Shaping a nanobody against a Deinococcus SPW repeat protein

A lone arginine juts from a helix of the SPW repeat-containing protein from Deinococcus, beside a patch rich in small side chains and prolines. That patch was the site for the nanobody described here. All the structures and outcomes below came from computer models, and none was checked by experiment.

Target sequence: MSGPIKPMAHGVLDYGSVALMLAAPALLKLPPAAKTISWAFAGTYLAVSALTDMPLGLSKKIPFPMHGRIELLSAPALLALPYLTGATADPKARNYFLMLFGTVLAAYNLTDWQDKTETTLS

Starting nanobody: QVQLVESGGGLVQAGGSLRLSCTASGRTSSIGKVAWFRQAPGKEREFLATVTWSGDSTYYMDSVKGRFTISRDKGKNTVYLQMDSLKPEDTAVYYCTATPPFSLGWNYWGQGTQVTVSS

Computed backbone of the complex, before any changes:
């Protein structure tokens, strides 16, 4: 709950991750399902981050703690969808989604979701 | 303990076809999926296609979709890779591999079979 990552730093991590999720599937030559899933998550996390009440948010409609819940609840899909579509048969795609899943969990556990110094919604 | 043996490799002219076979033995009831990979000299091993042991579900990389077909013969412990419209860039050692259900890794590997496509 009171982790070292403050809302500004979390936003930097989110937009950096979105850039990765847009670029990496093509650069790694991942299977079609893996590319589609990664790009869908990139669009979703970009929209959520842009709508979140944090320093890097553009339209502050989502409370910062709710942003965390959205990311945590979506994390299992980062493994389940590539597995169910067969994309994890490719070791590069498997390792890529395992890394994304681990990153989302680590960021969630290290972020101070209750920080009020960088947010405006109550 | 599952053993996999590939066969059917050889030399073929561009535009030609080959059918690779992968025969499993041992504890074949523990197989969930079978896949084909290939490795060209100096390149990393590349995933091509996979089929469930039930034969109901297949998945292909874009590089081979439409040209390669993976299938399972339910009457035998054999998985096939039908390769059509072969190109010189398909030249590689082709490997069969299998994994248990719900595994993210590939546990059992064959020795490989050479496929050479000439111009």
């Amino acid at each position: 709950m009171s982790g070292p990552i403050k809302p500004m730093a979390h936003g930097v991590l989110d937009y950096g991750s979105v850039a990765l999720m847009l670029a990496a599937p093509a650069l790694l030559k991942l299977p079609p399902a893996a590319k589609t899933i990664s790009w869908a998550f990139a669009g979703t996390y970009l929209a959520v981050s842009a709508l979140t009440d944090m320093p890097l948010g553009l339209s502050k409609k989502i409370p910062f703690p709710m942003h965390g819940r959205i990311e945590l609840l979506s994390a299992p899909a980062l493994l389940a969808l590539p597995y169910l579509t067969g994309a994890t048969a490719d070791p590069k795609a498997r390792n890529y989604f395992l890394m994304l899943f681990g990153t989302v969990l680590a960021a969630y556990n290290l972020t101070d979701w209750q920080d009020k110094t960088e947010t405006t919604l109550s | 303990q599952v053993q996999l043996v590939e066969s059917g490799g050889g030399l073929v002219q561009a535009g030609g076809s080959l059918r690779l076979s992968c025969t499993a033995s041992g504890r074949t009831s523990s197989i969930g999926k079978v896949a084909w990979f290939r490795q060209a000299p100096g390149k990393e091993r590349e995933f091509l296609a996979t089929v469930t042991w039930s034969g109901d579900s297949t998945y292909y990389m874009d590089s081979v979709k439409g040209r390669f077909t993976i299938s399972r013969d339910k009457g035998k412990n054999t998985v096939y890779l039908q390769m059509d419209s072969l190109k010189p860039e398909d030249t590689a050692v082709y490997y069969c591999t299998a994994t248990p259900p719900f595994s993210l890794g590939w546990n059992y590997w064959g020795q490989g079979t050479q496929v050479t496509v000439s111009s």

Residues are numbered sequentially along each chain, without an antibody numbering scheme. At the start, the nanobody's CDR3 lay against target residues Y83, T88, A89 and R94, while CDR2 covered P31, A33, G86, A87 and A89. Its framework residues F37, F47, M61 and D62 also met the target. Each trial was compared with the incumbent, the best design up to that point.

Trial 1 made F102G in CDR3, where the phenylalanine had rested against the target's Y83. The variant ranked lower. It could not be placed on the target with confidence, but glycine may have both removed a packing surface and loosened the loop.

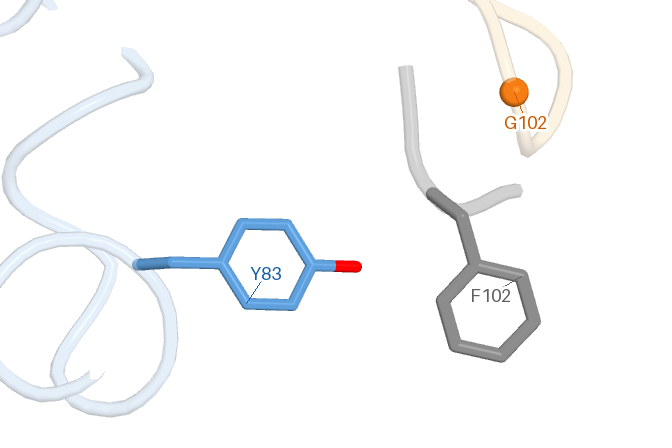
F102G laid onto the earlier pose near target Y83, with the old side chain in gray, the new residue in orange and the target's residues in blue. In every panel, a dashed line is a polar contact in that particular model; some don't hold up in repeat predictions, and the text doesn't count them.

Trial 2 introduced K33P in CDR1, replacing a lysine that only grazed target Y83 and G86. Predicted binding was reduced. Again no reliable pose emerged, perhaps because proline constrained the backbone in a way this position could not accommodate.

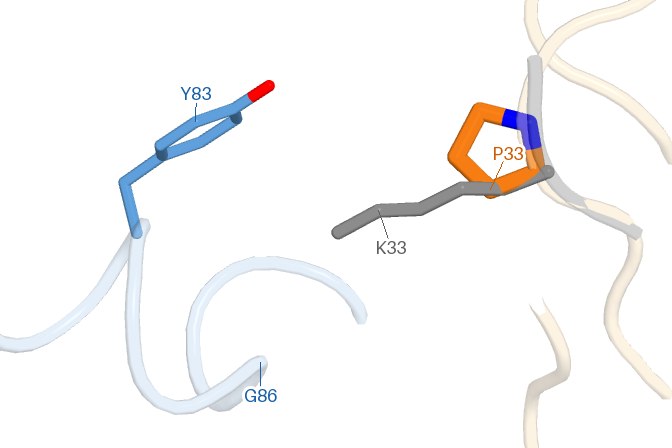
K33P superimposed on the earlier pose, with target Y83 and G86.

Trial 3 tested Y59I in CDR2. The tyrosine had covered target P31, A33, G86 and A87 and hydrogen-bonded to the A33 backbone. Predicted binding improved, and the variant became the incumbent. Isoleucine touched only G86, so the contacts alone did not explain the gain. A smaller side chain may have let the surrounding surfaces settle together more easily.

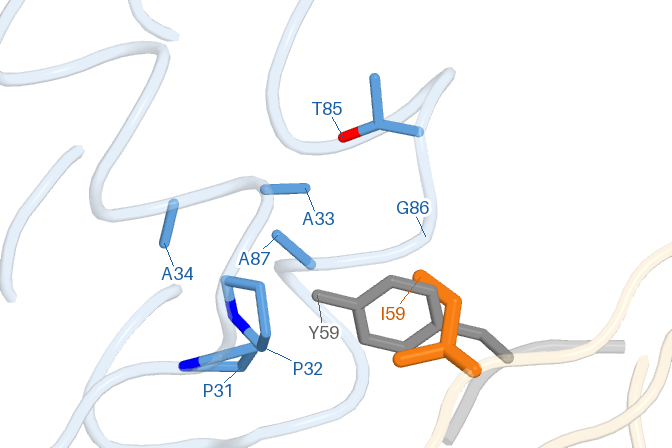
Y59I beside target P31 to A34 and T85 to A87.

Trial 4, I59L, exchanged that isoleucine, seated against target G86, for its isomer. This ranked higher and was kept. Leucine reached P31 as well as G86, plausibly because it branches farther from the backbone and could bridge the two target segments.

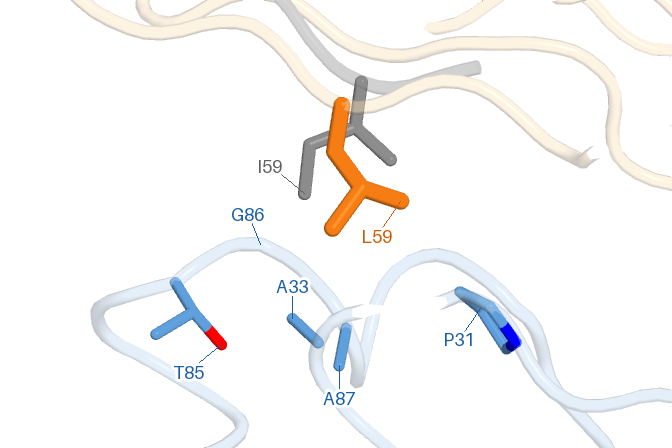
I59L with target P31, A33 and T85 to A87.

Trial 5 made L104R in CDR3. The leucine had nestled against target T88, R94 and L98, with its backbone hydrogen-bonded to R94. The variant was expected to be a far weaker binder. Its placement was uncertain, but a likely problem was a positive charge brought into a largely nonpolar contact beside the target's own arginine.

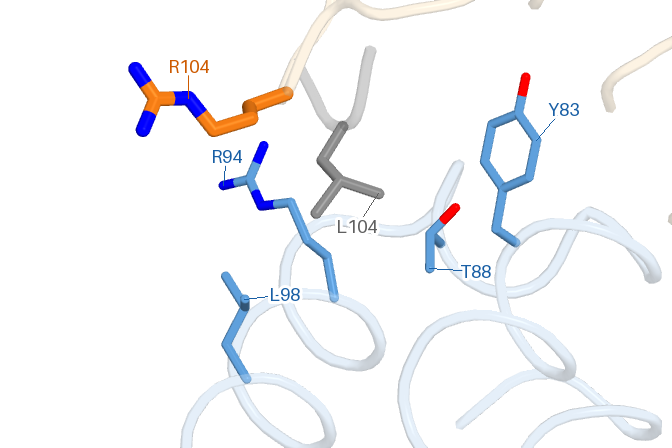
L104R overlaid on the earlier pose, with target Y83, T88, R94 and L98.

Trial 6 combined K33R and G105E. The lysine had brushed target Y83 and G86, and the CDR3 glycine had scarcely reached R94. Together they improved predicted binding, and both were carried forward. The new R33 skimmed target Y83 through G86, while E105 formed a salt bridge with R94. That charge pairing was an attractive explanation, but either mutation could have supplied the gain.

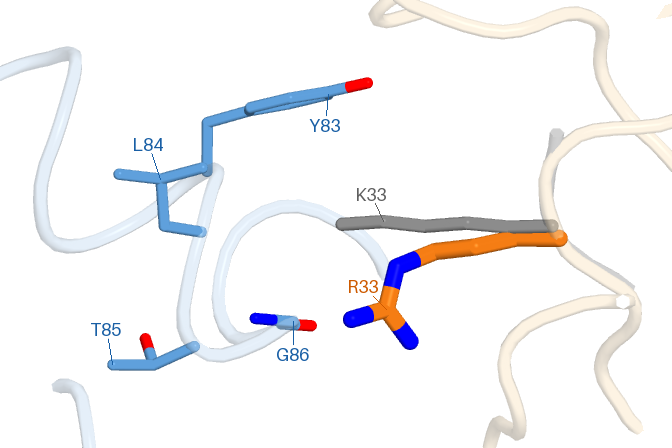
K33R alongside target Y83, L84, T85 and G86.

Trial 7 paired F102L with L104A, altering the side chains that lay on target Y83 and on T88, R94 and L98, respectively. The pair ranked lower. L102 preserved the contacts with Y83, and A104 still held R94, but it no longer reached T88 or L98. Binder D62 also left target P32. The shorter side chain at 104 was a plausible cause, although it was not tested alone.

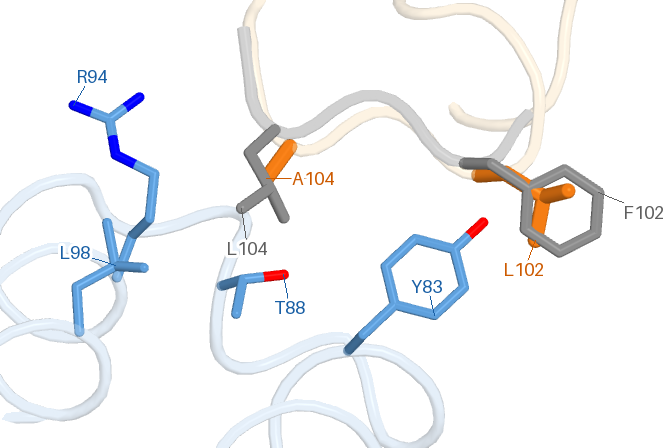
L104A and F102L with target Y83, T88, R94 and L98.

In trial 8, R33H replaced the arginine that ran lightly along target Y83 to G86. Predicted binding fell sharply. Histidine pressed against Y83, while binder D62 lost touch with target P32. A rigid ring may have fitted less well here than a flexible chain, despite making closer contact.

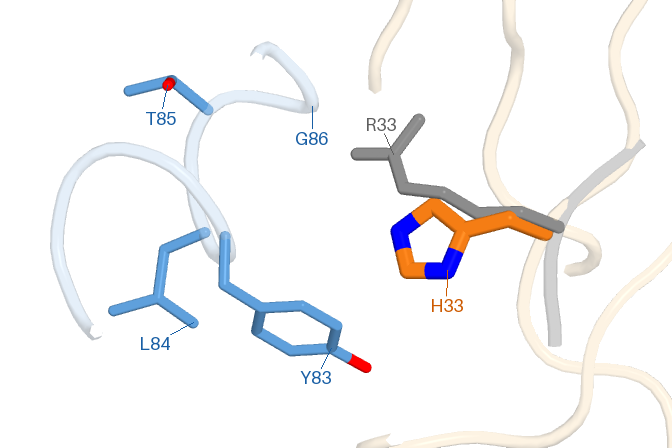
R33H next to target Y83 through G86.

Trial 9 applied E105L to the glutamate that formed the salt bridge with target R94. Predicted binding was essentially unchanged, and the incumbent stayed. Leucine made only glancing contact with R94, while binder L59 picked up target A33. The salt bridge therefore seemed dispensable, perhaps because exposed charges give up favorable interactions with water when they pair.

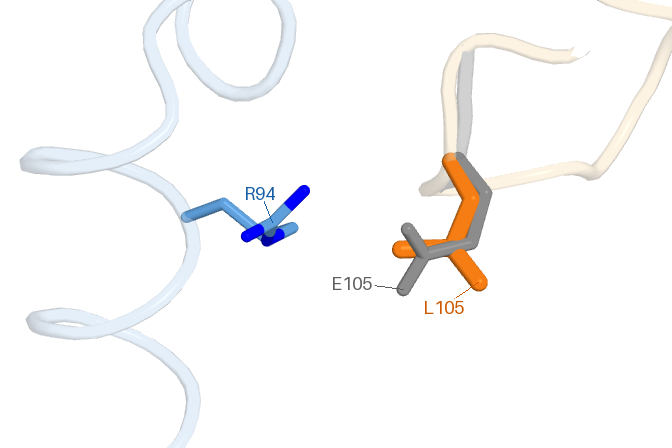
E105L facing target R94.

Trial 10 brought in R33Y and L104Y, where the arginine had skirted target Y83 to G86 and the leucine had sat against T88, R94 and L98. The design ranked far lower. Yet Y33 packed against Y83 and G86, Y104 added L79 and Y83 to its neighbors, and both tyrosines hydrogen-bonded to the target backbone. These richer contacts did not account for the drop, though one or both rings may have been too bulky.

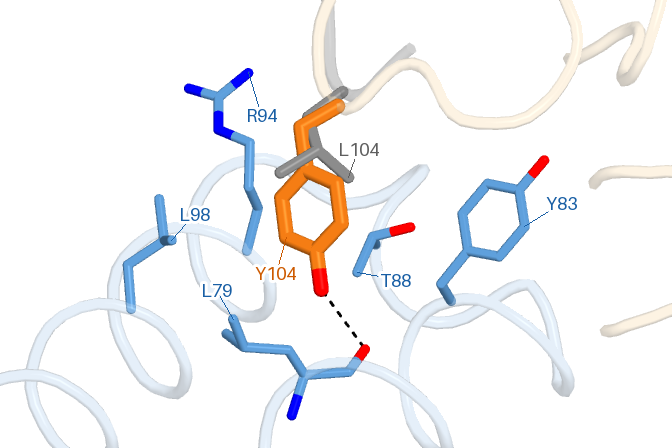
L104Y among target L79, Y83, T88, R94 and L98.

Trial 11 tried L59F on the leucine that by then spanned target P31, G86 and A87. The mutation was expected to hurt binding badly. Phenylalanine kept those partners and added A33, and binder R33 and M61 gained contacts too. As trial 3 had suggested, this surface seemed to suit a compact aliphatic group better than an aromatic ring.

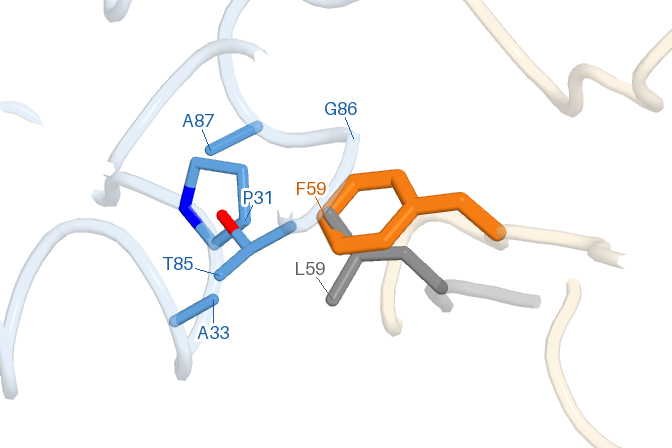
L59F against target P31, A33 and T85 to A87.

Trial 12, L59Y, put the original tyrosine in place of the same leucine on target P31, G86 and A87. A much weaker binder was predicted. Tyrosine regained its hydrogen bond to the A33 backbone and touched P31, A33 and G86, but not A87. Since phenylalanine had also fared poorly, the ring was a likelier culprit than the hydroxyl.

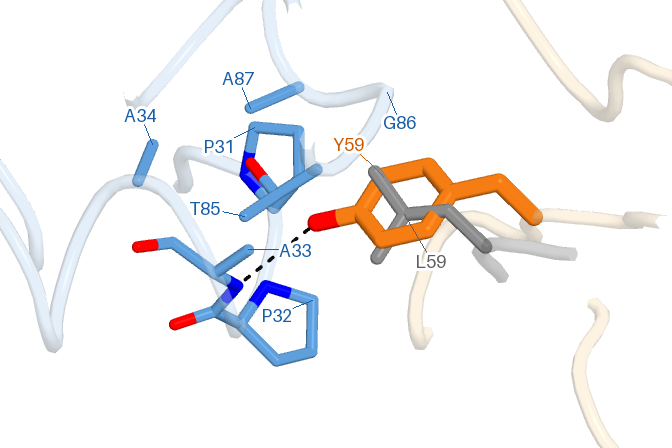
L59Y with target P31 to A34 and T85 to A87.

Trial 13 made T50N in CDR2, where threonine had leaned on target A89. It ranked below the incumbent. Asparagine retained A89 and hydrogen-bonded to the G86 backbone, and binder R33 gained contacts with target L84 and G86. Burying a larger, more polar amide may have cost more than these interactions returned.

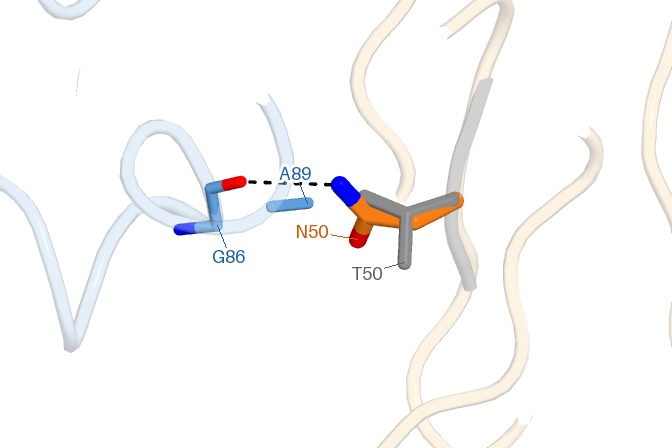
T50N near target G86 and A89.

Trial 14 changed neighboring CDR3 residues with E105Y and W106P. The glutamate had paired with target R94, and the tryptophan had lain against A89 and hydrogen-bonded to its backbone. The result was expected to be a stronger binder and became the incumbent. Y105 packed against R94, while P106 had no lasting contact with the target.

Elsewhere, binder F47, L59 and M61 gained target P31, A33 and L30, respectively, while F102 lost its packing against Y83 and L104 its hydrogen bond to R94. An aromatic ring can sit favorably against arginine, and proline may have reshaped the loop, but their contributions could not be separated.

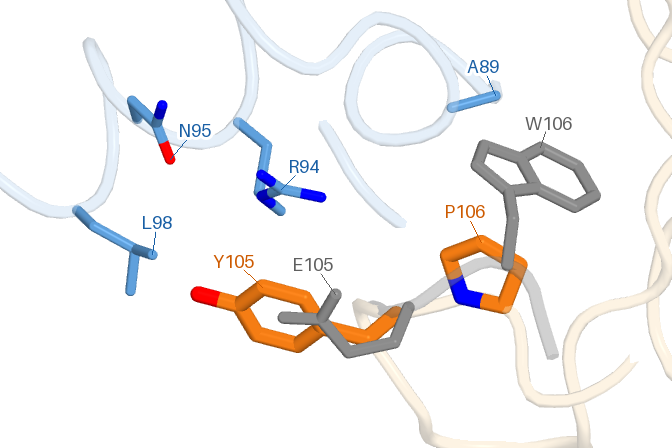
E105Y and W106P with target A89, R94, N95 and L98.

Trial 15 repeated L59Y in this new setting, where leucine contacted target P31, A33, G86 and A87. Predicted binding was greatly reduced. Tyrosine again found the A33 backbone but lost G86, and the recent gains by binder F47 and M61 disappeared. The ring may have held that part of the framework away from the target.

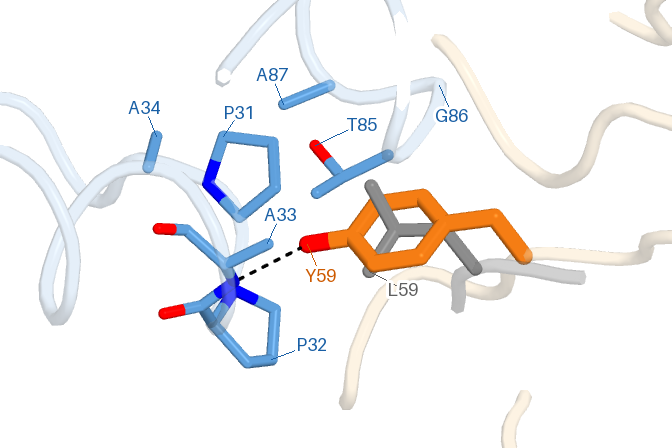
L59Y in the updated nanobody, beside target P31 to A34 and T85 to A87.

Trial 16 joined F102I with L104A. The phenylalanine had made a backbone hydrogen bond to target Y83, and the leucine had touched Y83, T88, R94 and L98. This combination was expected to hurt binding. I102 kept the hydrogen bond, but A104 reached only R94, and binder M61 lost target L30. The echo of trial 7 pointed toward the missing leucine, although position 102 had changed both times.

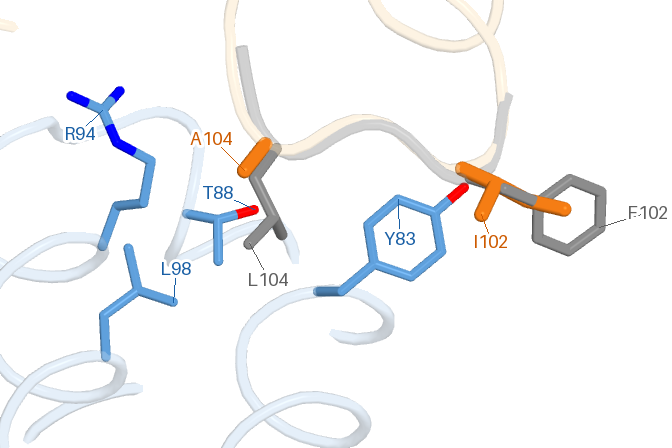
L104A and F102I beside target Y83, T88, R94 and L98.

Trial 17 combined R33H and L59P. The arginine had rested on target G86, and the leucine on P31, A33, G86 and A87. The variant ranked far below the incumbent. The nanobody shifted, with H33 against Y83 and G86 and P59 against P32. Binder F37 traded target P91 for D90, and F47 left A89 and D90. Histidine had already ranked poorly alone, and proline may have added to the disruption.

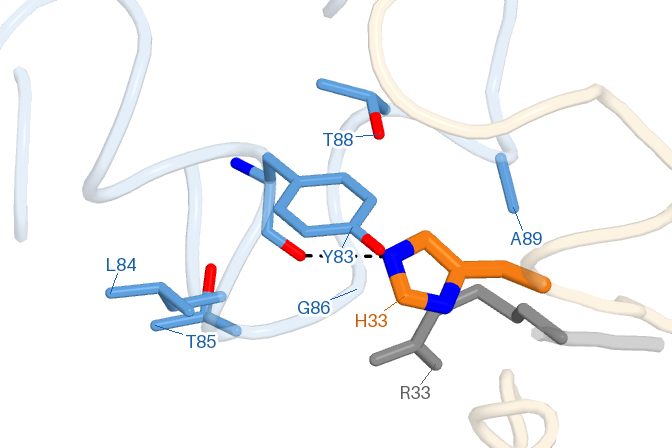
R33H with target Y83 to G86, T88 and A89.

Trial 18 made T50S, removing a methyl group from the threonine that met target G86 and A89. Predicted binding declined. Serine hardly reached either residue, and binder L59 lost target A33. Taken with T50N, this suggested a snug space that suited threonine's size and partly nonpolar surface.

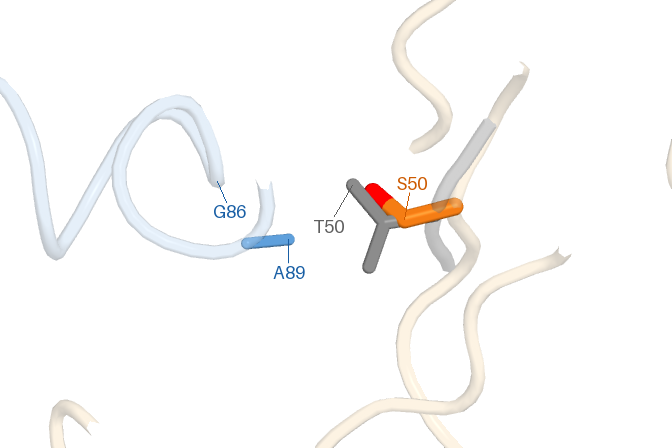
T50S beside target G86 and A89.

The best design overall came from trial 14. It differed from the start by K33R, Y59L, G105Y and W106P, ranked far higher, and had a confidently predicted interface.

Final nanobody: QVQLVESGGGLVQAGGSLRLSCTASGRTSSIGRVAWFRQAPGKEREFLATVTWSGDSTLYMDSVKGRFTISRDKGKNTVYLQMDSLKPEDTAVYYCTATPPFSLYPNYWGQGTQVTVSS

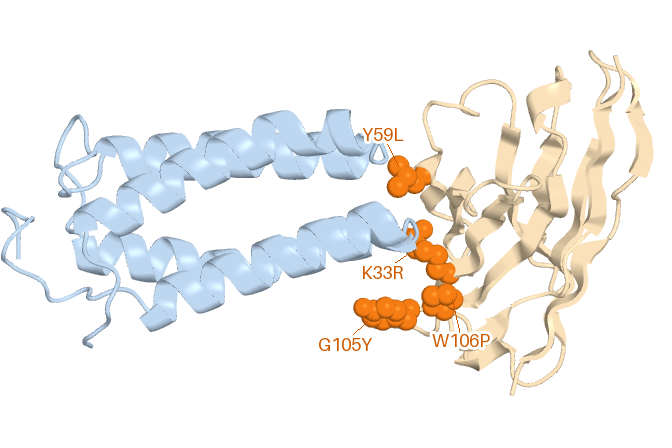
The whole final complex, with the target in pale blue, the binder in pale orange and the side chains that differ from the start as orange spheres.

For this target, the predictions favored side chains of modest size at the center of the interface. Binder position 59 did best with leucine over target P31, A33, G86 and A87, and position 50 with threonine against G86 and A89. Every design that replaced leucine at 104, which lay against target Y83, T88, R94 and L98, ranked lower, as did every design that replaced phenylalanine at 102 beside Y83.

Around these, the models favored a flexible arginine at binder position 33 and the tyrosine and proline pair at 105 and 106, with the ring against target R94. An acidic partner for that arginine appeared unnecessary. The framework completed the interface, though it was never varied at these contacts: F37, F47 and M61 covered the target's P91 and P31 regions, and D62 formed a salt bridge with target K35.

The predictions argued against aromatic rings at binder position 59, histidine or proline at 33, glycine at 102, arginine at 104, and serine or asparagine at 50. Extra contacts and hydrogen bonds often came with a lower rank, so a comfortable fit appeared to matter more than touching as much of the target as possible.